# Designing a minibinder for a Ferrovibrio response regulator

The target is a response regulator from Ferrovibrio, or possibly one domain of it.

Target sequence: MARILVAETDVPVREFIRRVLLQRGHEVVVVNDGAEAVVKLARLPFDLLLADVAMPNMDGVELSLKVARDFPDLPMLMMSSDTIQRRRSHDIENLIVILQRPFTMVALNDAVERALGVNAVAAGQPAD

Starting binder: NLLRYRLDITFYYTYTSLYAVKMKLPEGSEDYLEADKVLDELFDAMVKVDEAVDNGEDGTDEFDDLVEEFLEIVKEAVELIIEFRN

All structures and binding outcomes here are computed predictions, not measurements.

## Helix 1 and the loop beyond it

What happens when the binder's tyrosine 19 is changed to asparagine? The tyrosine, in helix 1, rests against the target's Pro12 and Glu15. This mutation is computed to be strongly unfavorable, and the binder can no longer be placed reliably on the target. A short, polar amide probably cannot replace the broad surface that the ring offers the proline.

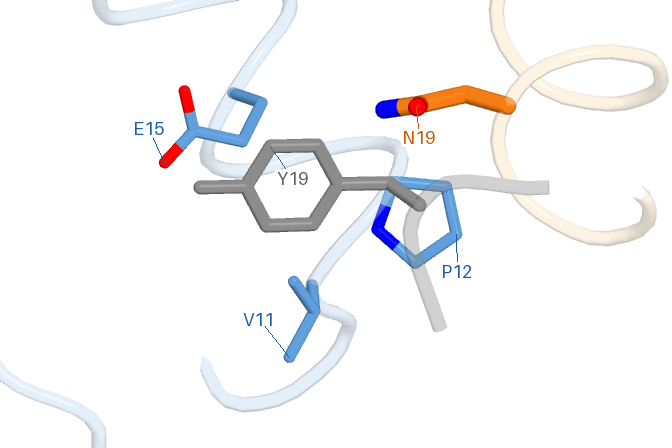
Binder tyrosine 19 (gray) to asparagine (orange), with the target's Val11, Pro12 and Glu15 in blue. In every panel, a dashed line is a polar contact in that particular model; the text goes by what most predictions agree on, which may be fewer bonds.

How does tyrosine 19 to leucine compare? This puts a branched hydrocarbon in place of the ring lying on the target's Pro12 and Glu15. The design ranks lower than the start. Leucine reaches both residues, and the binder's Ala20 now meets Pro12 too. The shorter side chain may cover the patch less well, even with the same partners.

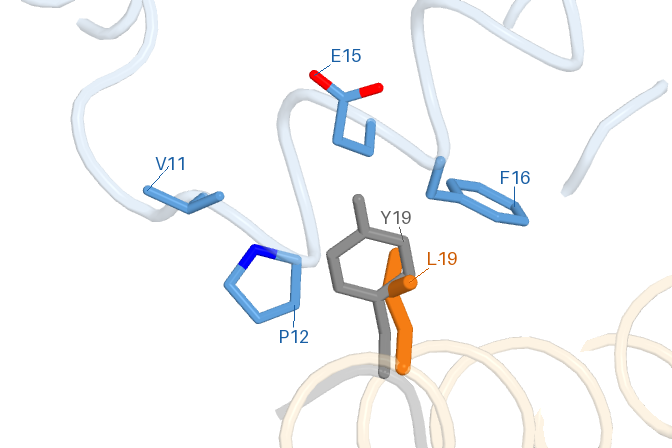
Binder tyrosine 19 to leucine, with the target's Val11, Pro12, Glu15 and Phe16.

What about tyrosine 19 to histidine, which exchanges the ring against the target's Pro12 and Glu15 for a different ring? It is predicted to be harmful, so the starting design remains the current lead. Histidine keeps both contacts, but elsewhere the binder's Phe43 loses touch with the target's Met105. A smaller, more polar ring may fit less snugly and shift how the binder sits.

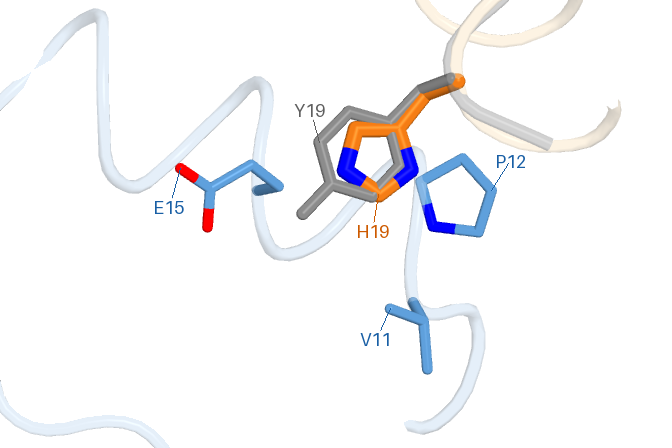
Binder tyrosine 19 to histidine, beside the target's Val11, Pro12 and Glu15.

What does aspartate 8 to glutamate do, earlier in the same binder helix? The aspartate lies against Thr104, in a loop of the target. The mutation is computed to be favorable and joins the current lead. Glu8 still touches Thr104, and also contacts the target's Met105 and forms a hydrogen bond to its backbone. Backbone NH groups at the start of a helix, where Met105 sits, often lack partners, and the extra methylene probably lets the carboxylate reach one.

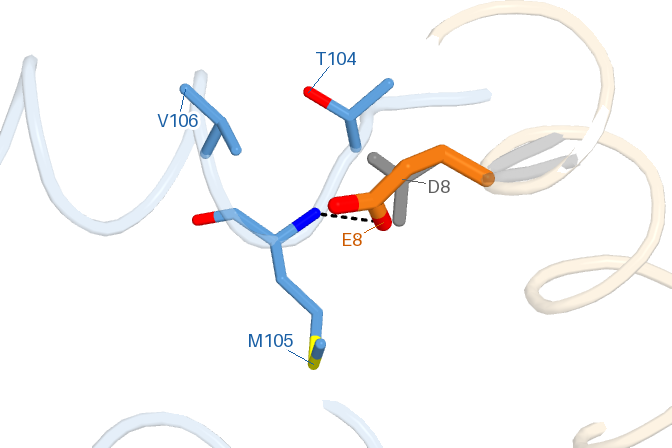
Binder aspartate 8 to glutamate, with the target's Thr104, Met105 and Val106.

Does proline 26 to glutamate make a difference? This proline sits in a binder loop and has no lasting contact with the target. The design ranks level with the current lead, and the mutation is not kept. Glutamate finds no partner on the target either, and the loop does not seem to depend on proline's rigidity.

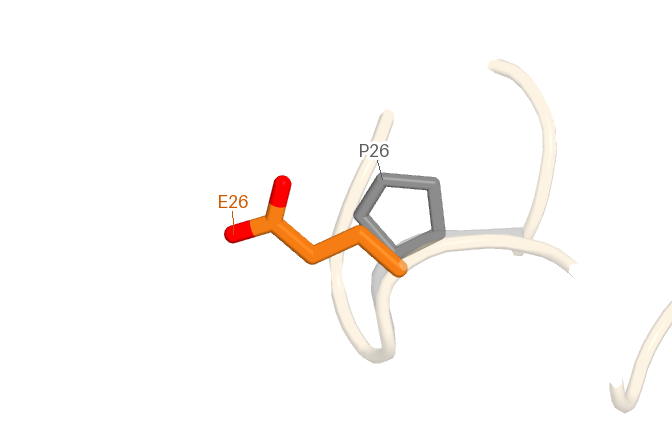
Binder proline 26 to glutamate, with no target residue near enough to draw.

How does the binder respond to methionine 23 to leucine? The methionine, in helix 1, covers the target's Val11 and Pro12. The exchange is predicted to be harmless but brings no gain, so methionine stays. Leucine touches the same pair, suggesting that either nonpolar side chain suits this small hydrophobic patch.

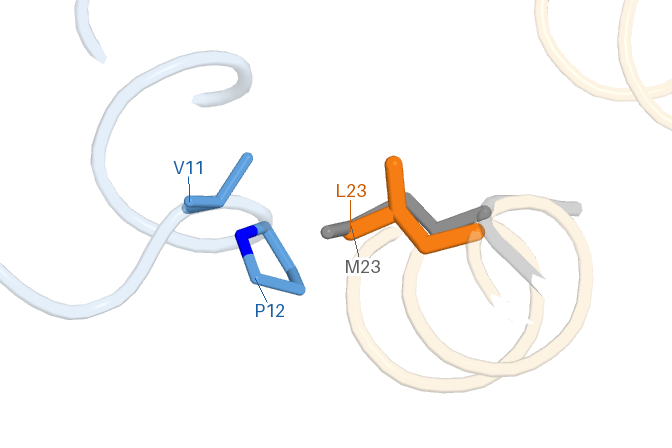
Binder methionine 23 to leucine, with the target's Val11 and Pro12.

What comes of tyrosine 19 to methionine? A flexible chain now replaces the binder's ring over the target's Pro12 and Glu15. The result is computed to be neutral, and the current lead keeps tyrosine. Methionine holds both contacts, while the binder's Ala20 gains one with Pro12. Leucine gave that same pattern and ranked lower, so the contacts alone do not explain the difference. Taken together, the variants suggest that this position needs both reach and a largely nonpolar surface, though not necessarily a ring.

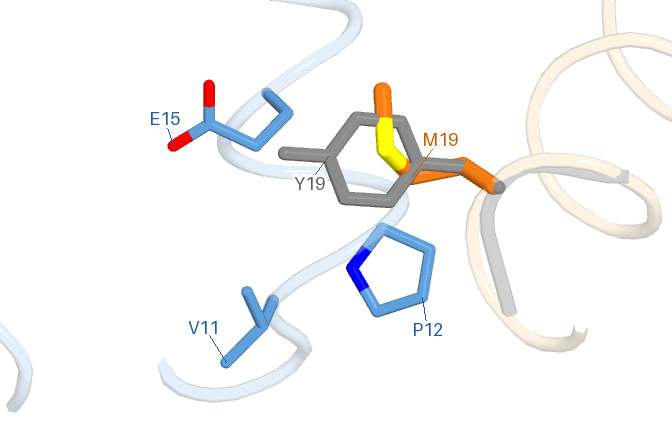
Binder tyrosine 19 to methionine, with the target's Val11, Pro12 and Glu15.

What is the effect of phenylalanine 11 to leucine? This ring in the binder's helix 1 sits against the target's Phe16 and Met105. The mutation is predicted to be helpful and is carried forward alongside Glu8. Leucine keeps both partners, and the binder's Asp44 gains a salt bridge to the target's Arg19. A smaller hydrophobic side chain may let helix 2 settle closer to the target.

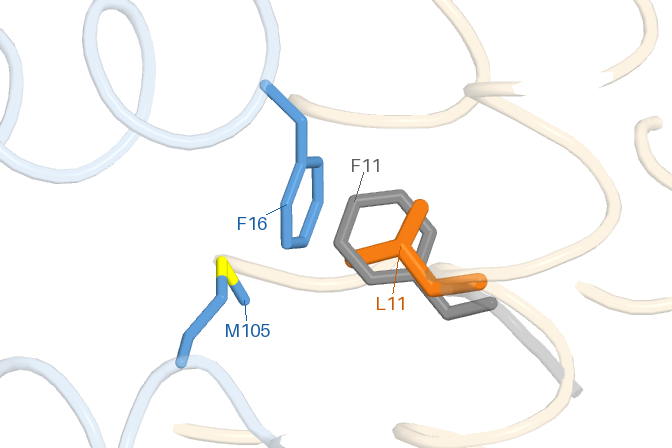
Binder phenylalanine 11 to leucine, with the target's Phe16 and Met105.

## Helices 2 and 3, and the surface around the target's Arg19

Does aspartate 61 to glutamate change anything? The aspartate belongs to the binder's helix 3 and does not steadily engage the target. This round ranks about the same as the current lead, which stands. Glutamate also stays out of contact, so its added length presumably has nothing to reach.

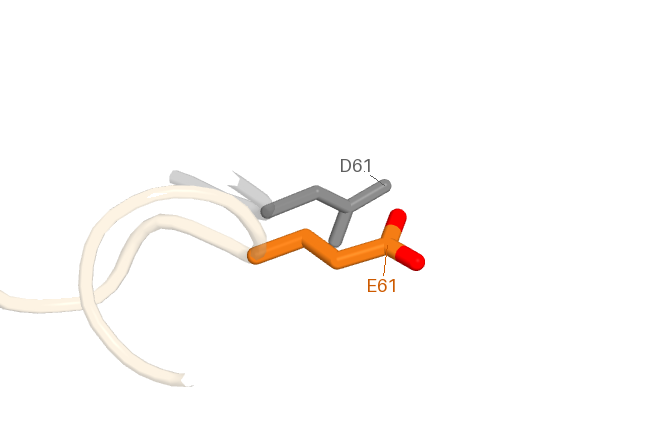
Binder aspartate 61 to glutamate, with no target residue close enough to show.

What follows from aspartate 40 to glutamine? In the binder's helix 2, this aspartate forms a salt bridge with the target's Arg19. The mutation is computed to be neutral and is not adopted. Glutamine makes a hydrogen bond to Arg19 instead, and the salt bridge from the binder's Asp44 disappears as well. An uncharged polar partner seems sufficient here, perhaps because ion pairs near water often contribute little.

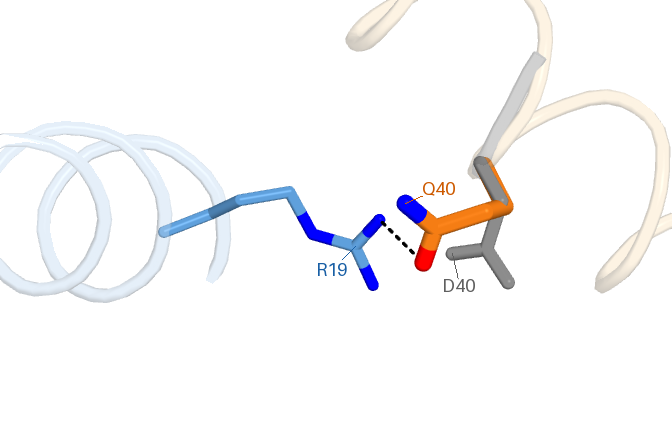
Binder aspartate 40 to glutamine, with the target's Arg19.

How does phenylalanine 43 to glutamate fare? From the binder's helix 2, the phenylalanine touches the target's Arg19, Val20, Gln23 and Met105. The design ranks far lower. Glutamate lies against Arg19 and forms a salt bridge with it, but loses the other partners, and the binder's Asp44 loses its own bridge. The new charge pair apparently cannot make up for removing a ring from a largely nonpolar site.

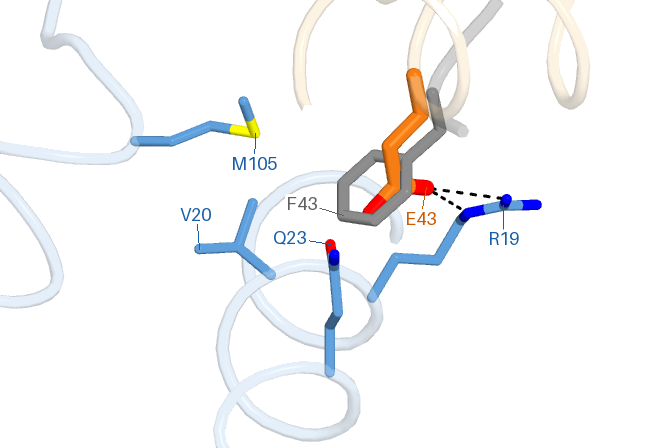
Binder phenylalanine 43 to glutamate, with the target's Arg19, Val20, Gln23 and Met105.

Does alanine 35 to leucine matter? The alanine is also in the binder's helix 2, but makes no persistent target contact. The mutation is predicted to be harmless, with no benefit, and is left out. Leucine gains no contact, so its extra bulk probably lies away from the interface.

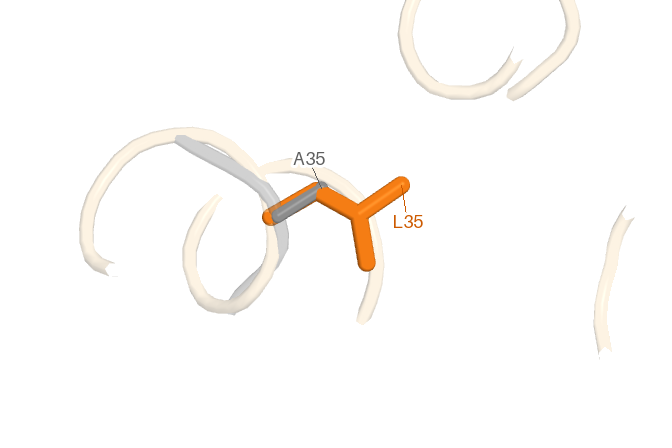
Binder alanine 35 to leucine, with no target residue within drawing range.

## Helix 1 and the target's loop

What does tyrosine 12 to isoleucine bring? This binder tyrosine nestles against the target's Phe16 and its loop residues Pro102 and Phe103. The mutation is predicted to be very harmful. Isoleucine retains only Phe16, and the binder's neighboring Tyr13 also loses Pro102. The long, flat ring likely spans the gap between the target's helix and loop in a way that a compact, branched side chain cannot.

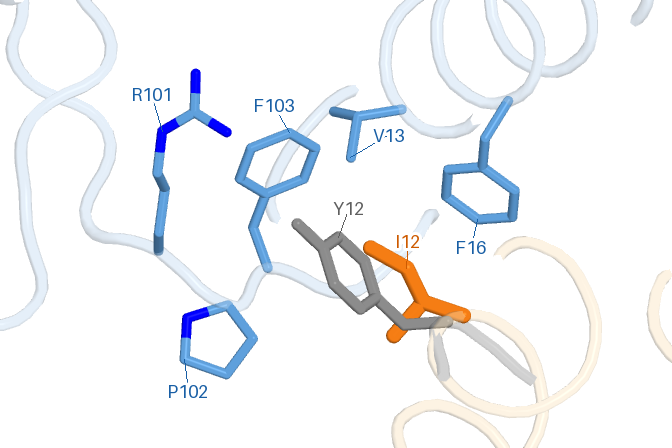
Binder tyrosine 12 to isoleucine, with the target's Val13, Phe16, Arg101, Pro102 and Phe103.

What happens with glutamate 8 to isoleucine? In the current lead, the glutamate touches the target's Thr104 and Met105 and hydrogen-bonds to the latter's backbone. The change is computed to be highly unfavorable. No trustworthy arrangement of the complex emerges, so new contacts cannot be assigned. Isoleucine's side chain cannot accept a hydrogen bond, and with aspartate also ranking below glutamate, the site seems to favor an acceptor with enough reach.

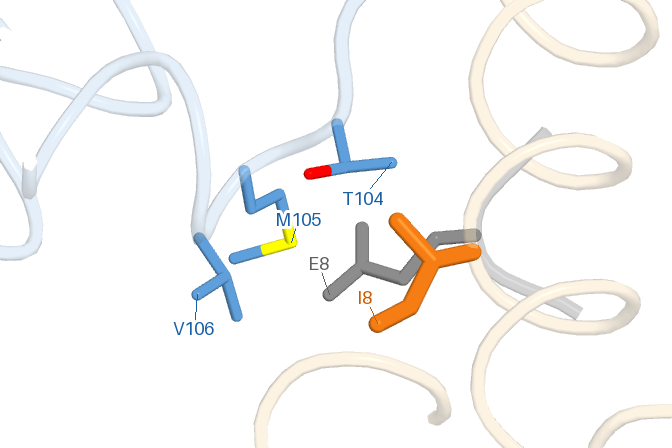
Binder glutamate 8 to isoleucine, with the target's Thr104, Met105 and Val106.

Where does arginine 6 to alanine leave the design? The arginine is in the binder's helix 1, with no stable contact to the target. The design ranks higher and becomes the current lead, now carrying Ala6, Glu8 and Leu11. Alanine has no such contact either, so the interface does not explain the gain. Its strong preference for helices, or the removal of a positive charge, might contribute.

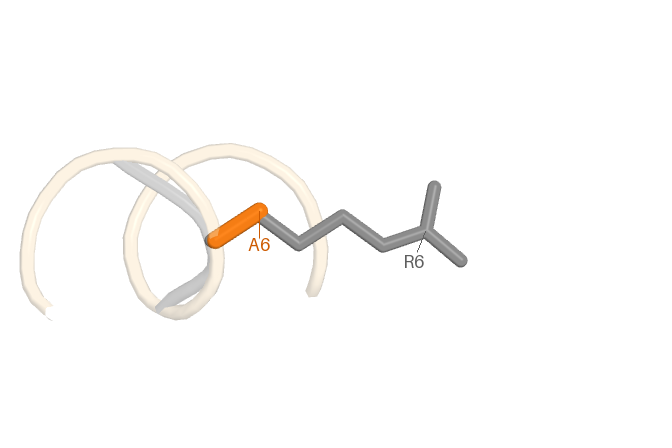
Binder arginine 6 to alanine, with no target residue near enough to appear.

## In and around the helix 2 contact surface

What results from alanine 52 to histidine? This alanine lies farther along the binder's helix 2 and has no regular partner on the target. The mutation is computed to be neutral, and alanine is retained. Histidine picks up no partner, which suggests that the position is outside the binding surface.

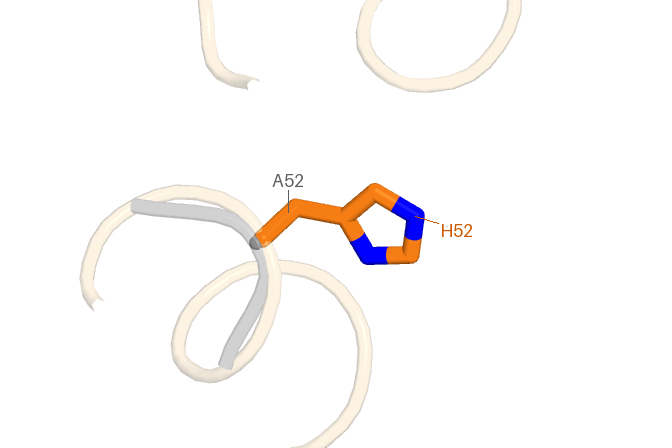
Binder alanine 52 to histidine, with no target residue close enough to draw.

How does aspartate 44 to asparagine turn out? In the current lead, this helix 2 aspartate makes a salt bridge with the target's Arg19. The two designs rank about equally, so aspartate stays. Asparagine only grazes Arg19, while the binder's Ile9 picks up a contact with the target's Thr104. Either the bridge contributes little or the new packing offsets its loss.

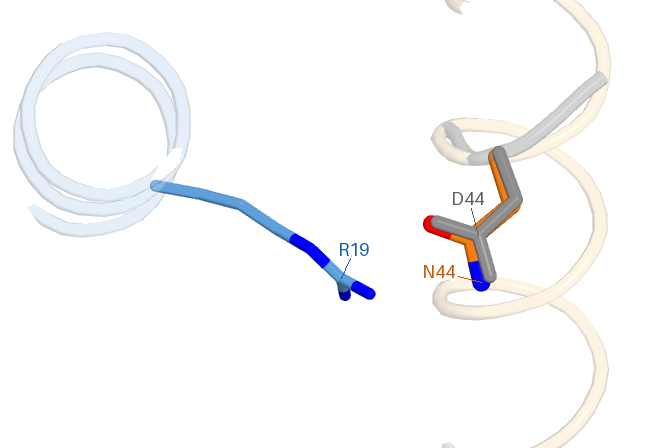
Binder aspartate 44 to asparagine, with the target's Arg19.

Does glutamate 79 to aspartate have an effect? The glutamate, in the binder's helix 3, is not in sustained contact with the target. Shortening it is predicted to be neither helpful nor harmful, and the current lead is unchanged. Aspartate likewise stays off the target and keeps the same charge, which probably explains the indifference.

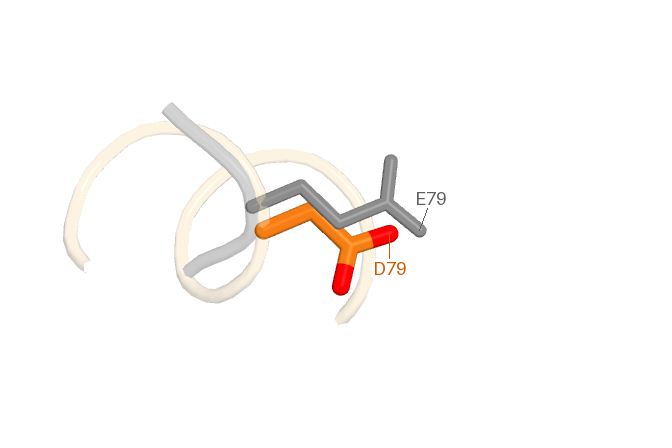
Binder glutamate 79 to aspartate, with no target residue near enough to show.

## The interface as a whole

The best design combines arginine 6 to alanine, aspartate 8 to glutamate and phenylalanine 11 to leucine. It ranks far higher than the start, and its interface is predicted with confidence.

Final binder: NLLRYALEITLYYTYTSLYAVKMKLPEGSEDYLEADKVLDELFDAMVKVDEAVDNGEDGTDEFDDLVEEFLEIVKEAVELIIEFRN

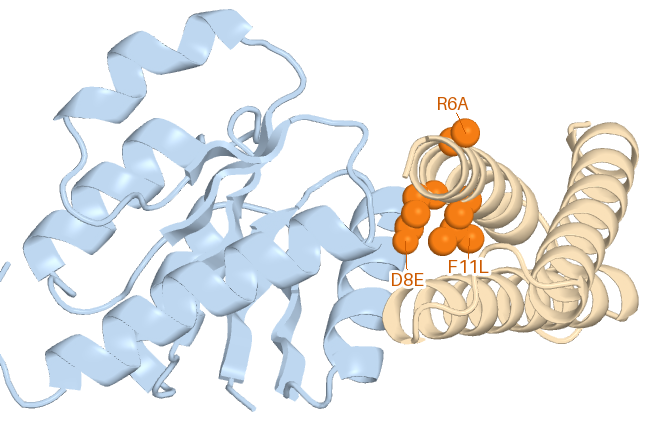
The whole final complex, with the target in pale blue, the binder in pale orange and the side chains that differ from the start as orange spheres.

The predictions favor a binder that covers the target's nonpolar surface with two helices. They favor keeping aromatic rings at binder position 12, across the target's Phe16, Pro102 and Phe103, and at position 43, against its Arg19, Val20, Gln23 and Met105, although only one alternative was tried at each. Over the target's Pro12, binder position 19 does best with a long, largely nonpolar side chain such as tyrosine or methionine, and position 23 accepts methionine or leucine. At binder position 11, leucine is preferred to phenylalanine.

Among polar contacts, the clearest preference is for glutamate at binder position 8, within reach of the backbone of the target's Met105. Facing the target's Arg19, binder positions 40 and 44 each tolerate a neutral amide when changed singly. Most mutations outside the contact surface make no predicted difference, though alanine is favored over arginine at binder position 6. The predictions argue against isoleucine at binder position 8 or 12, a negative charge in place of the ring at 43, and shorter or more polar side chains at 19.